Side-chain substitutions in a minibinder against a DUF2249 domain-containing protein

The site on this DUF2249 domain-containing protein mixes acidic and basic side chains with histidine, proline and valine. A binder has to fit nonpolar surface that lies right beside charges of both signs, and the candidate here is a helical minibinder of 79 residues. All structures and binding outcomes below are computational predictions and have not been measured.

Target sequence: MSNFAATVDVRIYEPKDKRTTILKTFENINIGETMELVNDHDPRPLYDHFNVRFPNKFEWNYLEQGPELWRIGITKK

Starting binder: MLIFKFKNLEELSIVISELLKKVMKLKSSRSKIKLLKIIRFILKKAKADPKFYKKYKFNVNESLEFIAELIEENKKAMQ

Computed backbone of the complex, before any changes:
Amino acid sequence: MSNFAATVDVRIYEPKDKRTTILKTFENINIGETMELVNDHDPRPLYDHFNVRFPNKFEWNYLEQGPELWRIGITKK
Amino acid sequence: MLIFKFKNLEELSIVISELLKKVMKLKSSRSKIKLLKIIRFILKKAKADPKFYKKYKFNVNESLEFIAELIEENKKAMQ
């Protein structure tokens, strides 16, 4: 059983709303908290986005690695 | 002409991530744009490979979108 401060399931969002929602959620969680990202493919471009926007401010942990369900824990530092 | 062929998403992702790390270390927006355009070229080659694109289109398109945003940001920073 996981204790996530927030869960963002981007399988249900319009493409234009995904990134804003993910970034807003990350900004709103507290240092030490983890948000869950749920997706239908490996969100590797988002990982690159986090490294550009929030360098050294997060940890990225794959919780589920597909093929159909991808879950990532993003912890704020 | 250098041709980039990627067997899987991991190979592409490693190349893009390493090049983005180099972009972040560059000091000038002009230098960043030059390298970002190389990243865009690599992604366009991946998009042009039908077998690769059929399998990984979401990742390729999402990366192209992000690279375009970075190019635009650096163009504005030069003004």

The binder meets the target with helices 1 and 3. Each round tests a substitution against the baseline, the best design so far.

Round 1 changes Leu20 to Lys in helix 1, and the variant ranks far worse. Leucine rests against target Asp48, whereas the lysine variant cannot be placed reliably. Lysine could in principle pair with aspartate, so the result suggests that nonpolar packing matters more here. Leu20 stays.

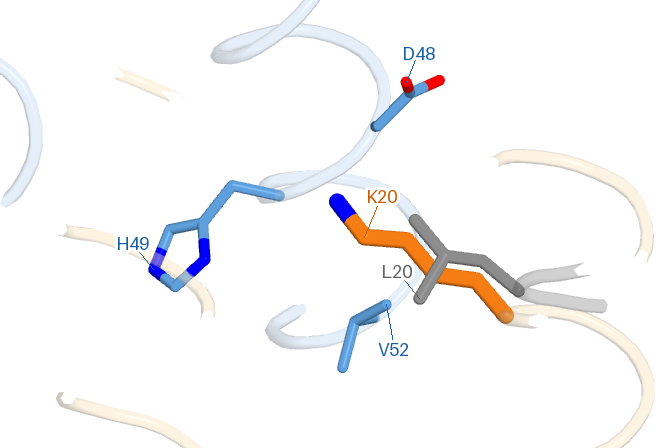
Leu20 to Lys near target Asp48, His49 and Val52, with the old side chain gray, the new one orange and target residues blue. Only one of the repeated predictions is pictured each time, with dashes for its possible hydrogen bonds; a bond that most other predictions lack is treated as absent in the text.

Round 2 changes Ser13 to Arg in helix 1, and the modelled interaction gets weaker. Serine lies against target Arg44. The variant has no dependable pose, so repulsion between the arginines is only a plausible explanation. The baseline stands.

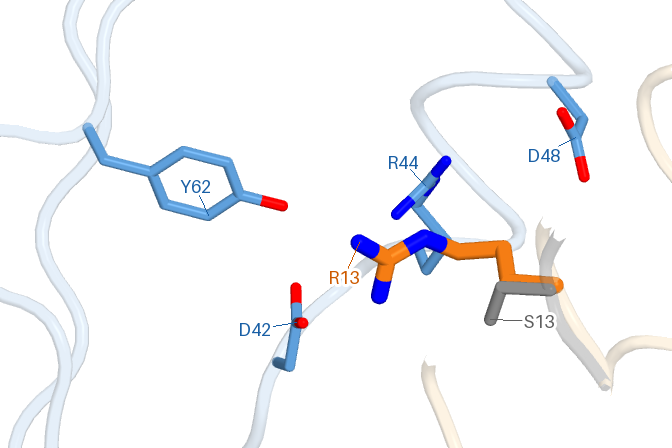
Ser13 to Arg, overlaid on the earlier pose, with target Asp42, Arg44 and Asp48.

In round 3, Asn59 to Gln in helix 3 is predicted to stabilize the complex greatly. Both amides hydrogen-bond to the backbone of target Asp42 and sit against target Pro45, so the contacts alone do not explain the gain. Glutamine's extra methylene may allow the same bond with better geometry. Gln59 enters the baseline.

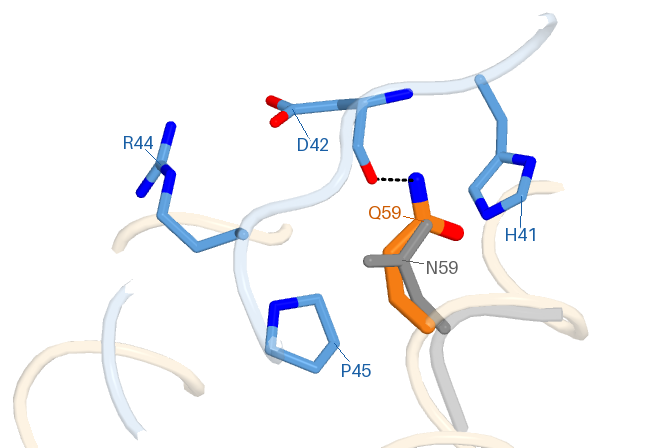
Asn59 to Gln with target His41, Asp42, Arg44 and Pro45.

Round 4 tries Ile14 to Glu in helix 1, and the ranking hardly moves. Isoleucine has no lasting contact with the target, and glutamate only grazes target Arg44, apparently too little to form a useful charge pair. Ile14 remains.

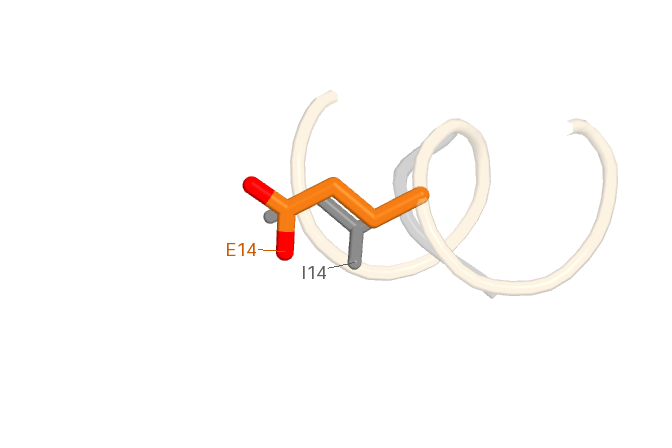
Ile14 to Glu, with no target residue near enough to draw.

In round 5, Glu65 to Ala in helix 3 leaves the modelled interaction about as strong. Glu65 forms a salt bridge with target Arg19 in the starting model, but in this baseline it only brushes that residue, as does alanine. Its charge seems to contribute little, and the substitution is not adopted.

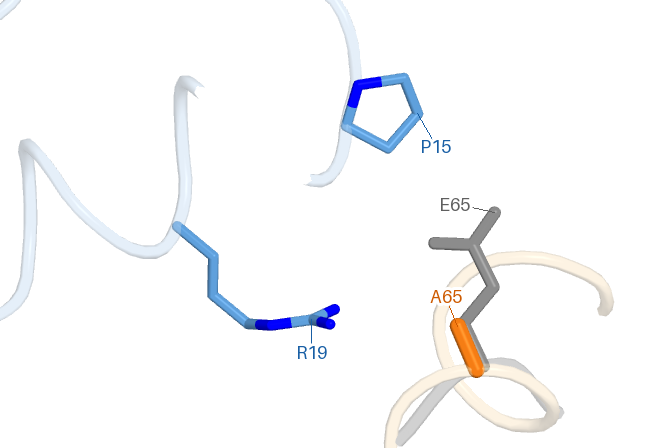
Glu65 to Ala with target Pro15 and Arg19.

Round 6 changes Ile38 to Thr in helix 2, and the calculation is essentially indifferent. Neither side chain engages the target consistently, which fits the neutral result. The baseline keeps isoleucine.

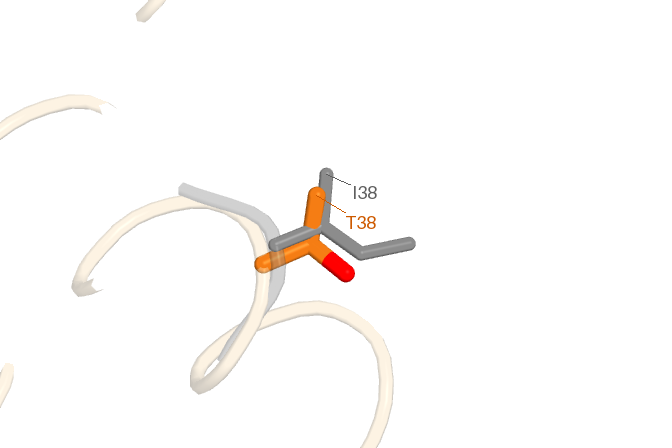
Ile38 to Thr, with no target residue within drawing range.

In round 7, Phe66 to Leu in helix 3 is strongly disfavored by the calculation. The ring lies against target His49 and Val52, while leucine reaches only His49. Binder Ser63 gains contact with target Pro45, but this apparently cannot make up for the reduced packing at Val52. Phe66 is retained.

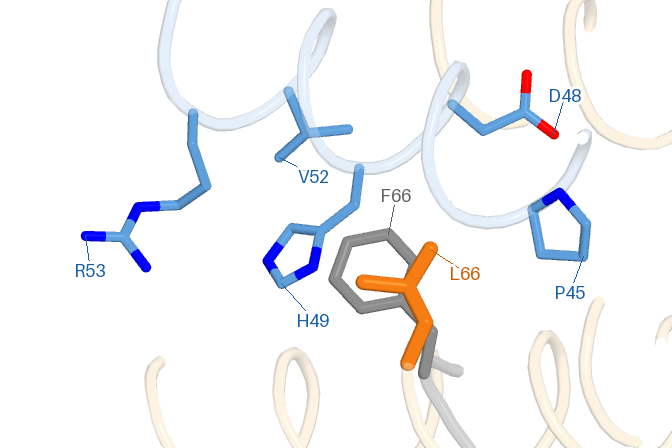
Phe66 to Leu with target Pro45, His49 and Val52.

Round 8 changes Phe58 to Asn in helix 3, and the variant is expected to be a stronger binder. Both residues rest against target His41, and binder Gln59 now contacts that histidine too. The smaller, polar side chain may give its neighbor room to settle. Asn58 is carried forward.

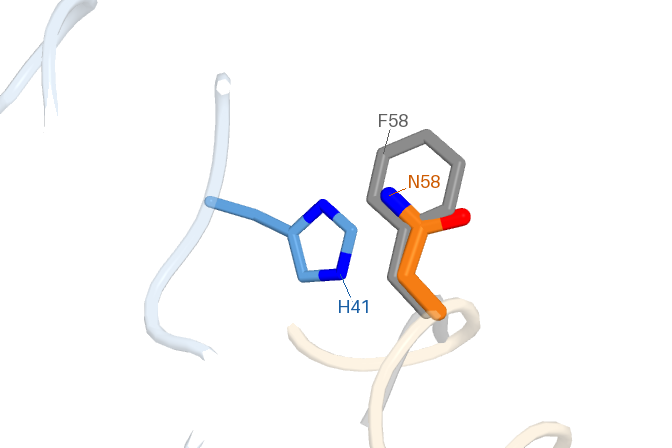
Phe58 to Asn beside target His41.

Round 9 tests Ser13 to Arg on the updated baseline, and it ranks far worse. Like serine, arginine touches target Arg44, but it brings a positive charge close to it. Binder Glu10 loses its salt bridge to Arg44, and binder Leu9 loses contact with target Asp42. Repulsion and crowding probably disturb this stretch of helix 1, and Ser13 stays.

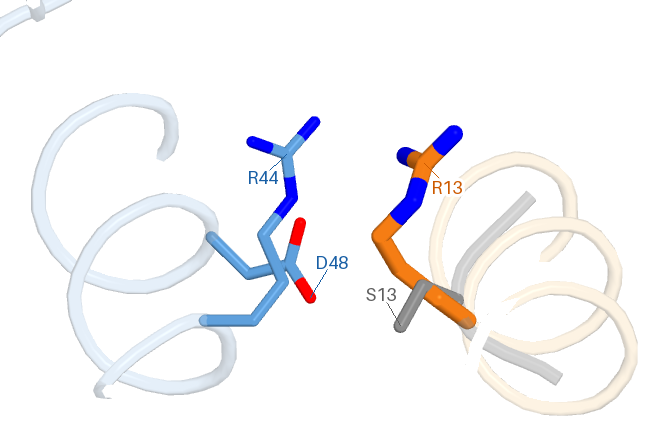
Ser13 to Arg with target Arg44 and Asp48.

In round 10, Glu62 to Asp in helix 3 is predicted to destabilize the complex severely. Glutamate forms a salt bridge with target Lys18, hydrogen-bonds to His41 and lies against Pro45. Aspartate keeps only the proline contact. Elsewhere, binder Glu10 loses its bridge to target Arg44, while binder Leu70 meets target Val52. Since the charge is unchanged, shorter reach is the likely cause. Glu62 is kept.

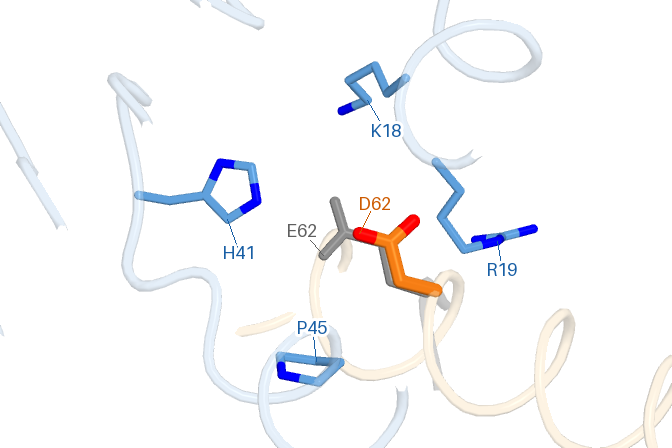
Glu62 to Asp with target Lys18, His41 and Pro45.

Round 11 changes Glu10 to Ser in helix 1, with little effect on predicted binding. The salt bridge to target Arg44 disappears, and serine makes no regular contact in its place. The bridge therefore looks dispensable, and its loss alone is unlikely to explain the previous two rounds. The baseline is unchanged.

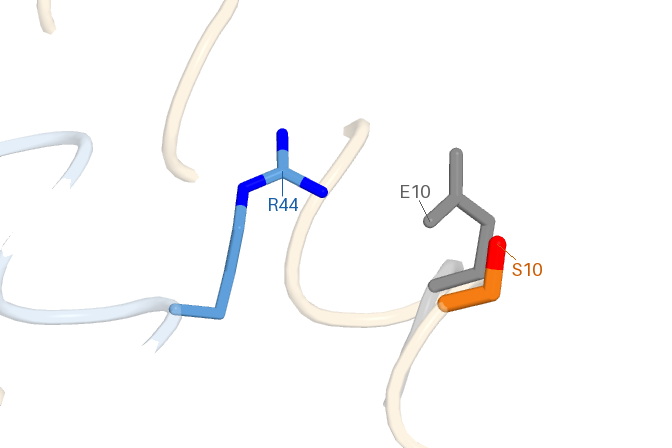
Glu10 to Ser beside target Arg44.

With Ser63 to Trp in helix 3, round 12, the modelled interaction gets stronger. Serine scarcely reaches target Pro45. Tryptophan lies against target Arg44 and Pro45 and hydrogen-bonds to Asp48, although binder Ser13 loses contact with Arg44. The indole offers a broad face and an NH donor, which plausibly suits a patch where nonpolar surface borders a carboxylate. Trp63 joins the baseline.

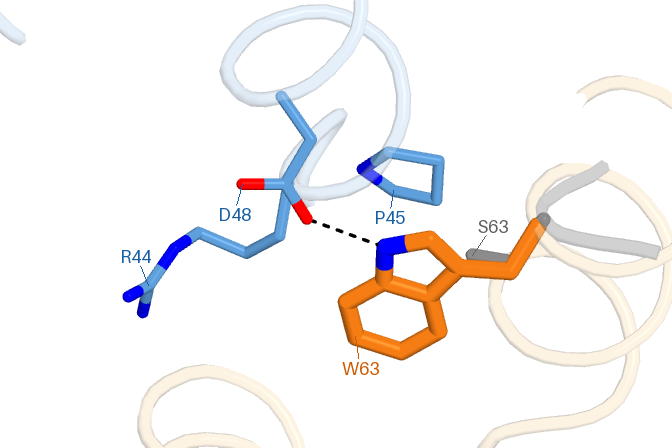
Ser63 to Trp with target Arg44, Pro45 and Asp48.

Round 13 tries Glu65 to Ser, which ranks about level with the baseline. A hydrogen bond to target Arg19 replaces the salt bridge present in this model. Binder Glu69 also pairs with Arg19, which may be why both alanine and serine are tolerated. Glu65 remains.

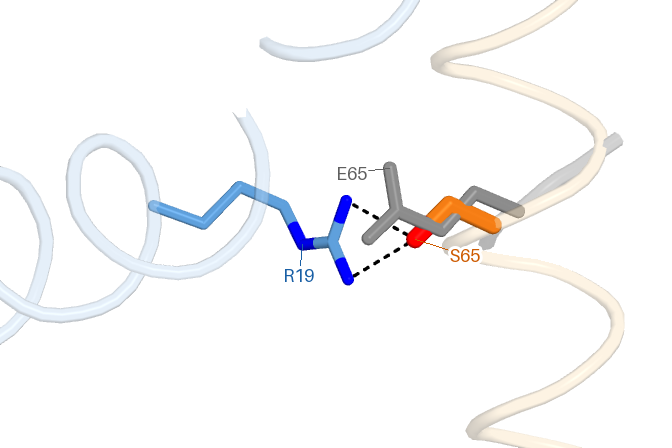
Glu65 to Ser beside target Arg19.

Round 14 returns to Ile14 to Glu, and predicted binding is again much the same. Neither residue holds a contact with the target. Binder Ser13 gains a hydrogen bond to target Arg44 without evident benefit, and the substitution is set aside.

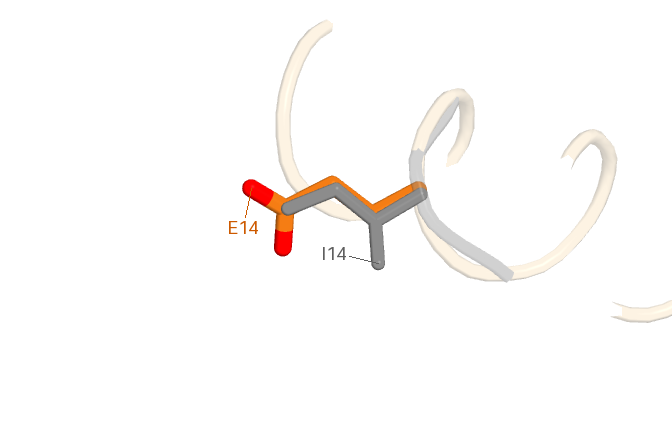
Ile14 to Glu, with no target residue close enough to appear.

In round 15, Leu9 to Arg in helix 1 is disfavored by the calculation. Leucine rests against target Asp42 and Arg44. Arginine forms a salt bridge with Asp42, but remains against Arg44 and its like charge. Binder Ser13 and Ser17 pick up contacts with Arg44, while Glu10 loses its bridge to it. Repulsion seems to outweigh the new pairing, and Leu9 stays.

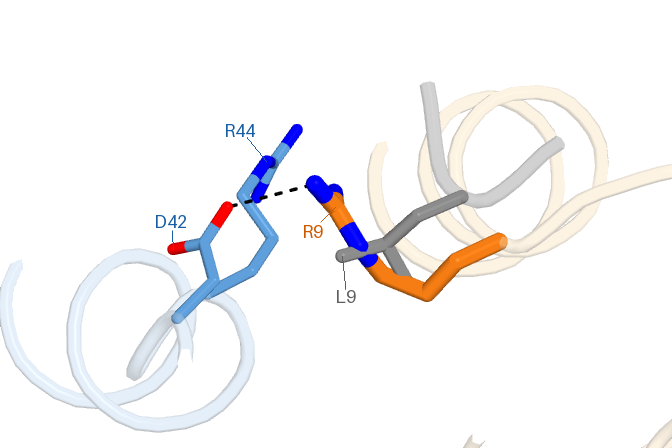
Leu9 to Arg with target Asp42 and Arg44.

Round 16 changes Phe66 to Lys, and the variant is expected to be a far weaker binder. No trustworthy pose emerges, so the new contacts are unknown. The substitution removes the ring that lies against target His49 and Val52 and would put a positive charge near target Arg19 and Arg53, either of which could be costly. The baseline stands.

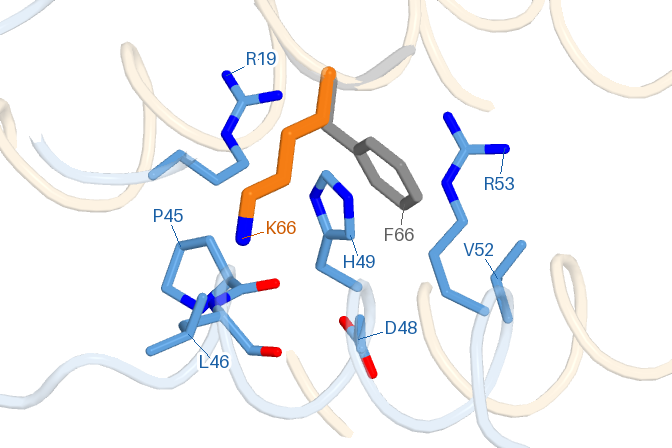
Phe66 to Lys, overlaid on the earlier pose, with target Arg19, His49, Val52 and Arg53.

In round 17, Gln59 to Leu weakens the modelled interaction. Leucine still sits against target His41 and Pro45, but its side chain cannot hydrogen-bond to the Asp42 backbone. Packing is also lost between binder Leu9 and target Asp42, and between binder Glu62 and target His41. The amide appears to anchor this region, and Gln59 is retained.

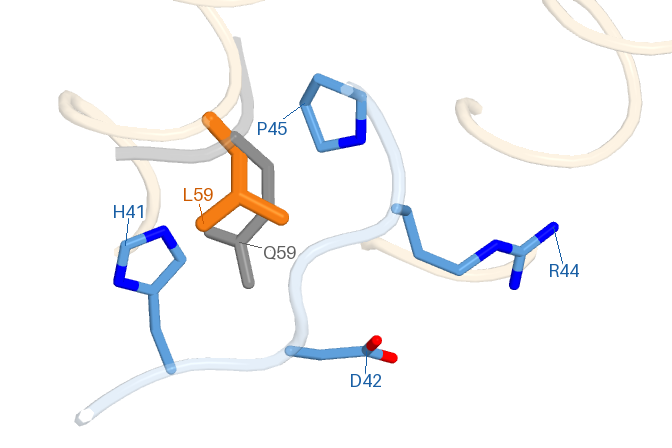
Gln59 to Leu with target His41, Asp42 and Pro45.

Round 18 repeats Phe66 to Leu, and this time it ranks about the same as the baseline. Leucine keeps target His49 and trades Val52 for Asp48. Binder Leu70 takes up contact with Val52, binder Ser13 hydrogen-bonds to target Arg44, and binder Met24 loses target Asn51 and Pro55. Leu70 may be compensating, and Asn58 and Trp63, both added since round 7, may make the interface more tolerant, though their roles are not separated. Phe66 stays.

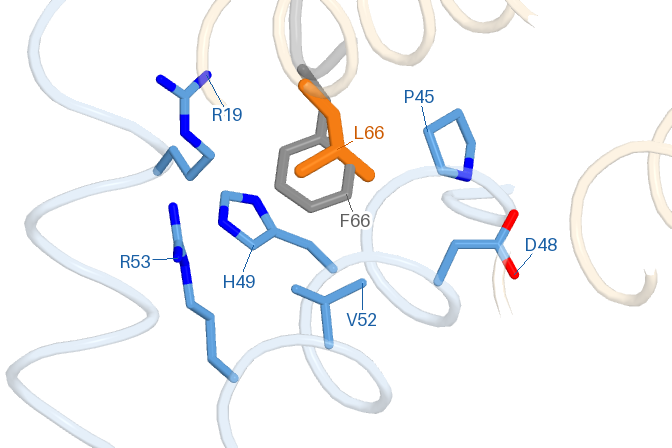
Phe66 to Leu with target Asp48, His49 and Val52.

The best design is the baseline from round 12, which carries Phe58 to Asn, Asn59 to Gln and Ser63 to Trp. It is expected to be a far stronger binder than the starting design, and its interface is predicted with confidence.

Final binder: MLIFKFKNLEELSIVISELLKKVMKLKSSRSKIKLLKIIRFILKKAKADPKFYKKYKNQVNEWLEFIAELIEENKKAMQ

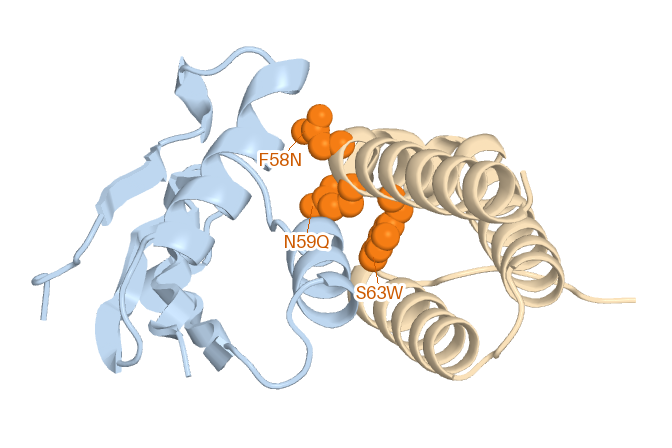
The final complex, with the target pale blue, the binder pale orange and the substituted binder side chains Asn58, Gln59 and Trp63 as orange spheres.

The predictions favor an interface carried mainly by binder helix 3. Position 59 does best with glutamine, whose amide bonds to the backbone of target Asp42, and position 62 with an acid long enough to reach target Lys18 and His41. Asparagine is preferred to phenylalanine at 58, and tryptophan at 63 covers target Arg44 and Pro45 while bonding to Asp48. Position 66 calls for a nonpolar side chain at target His49 and Val52, with phenylalanine more dependable than leucine. On helix 1, leucine is favored over the basic residues tried at 9 and 20.

Binder positions 10, 14, 38 and 65 tolerate the substitutions tested, even where a salt bridge is lost. The calculations argue against shortening Glu62, removing the amide at 59, placing lysine at 20 or 66, or bringing arginine next to target Arg44 from binder position 9 or 13.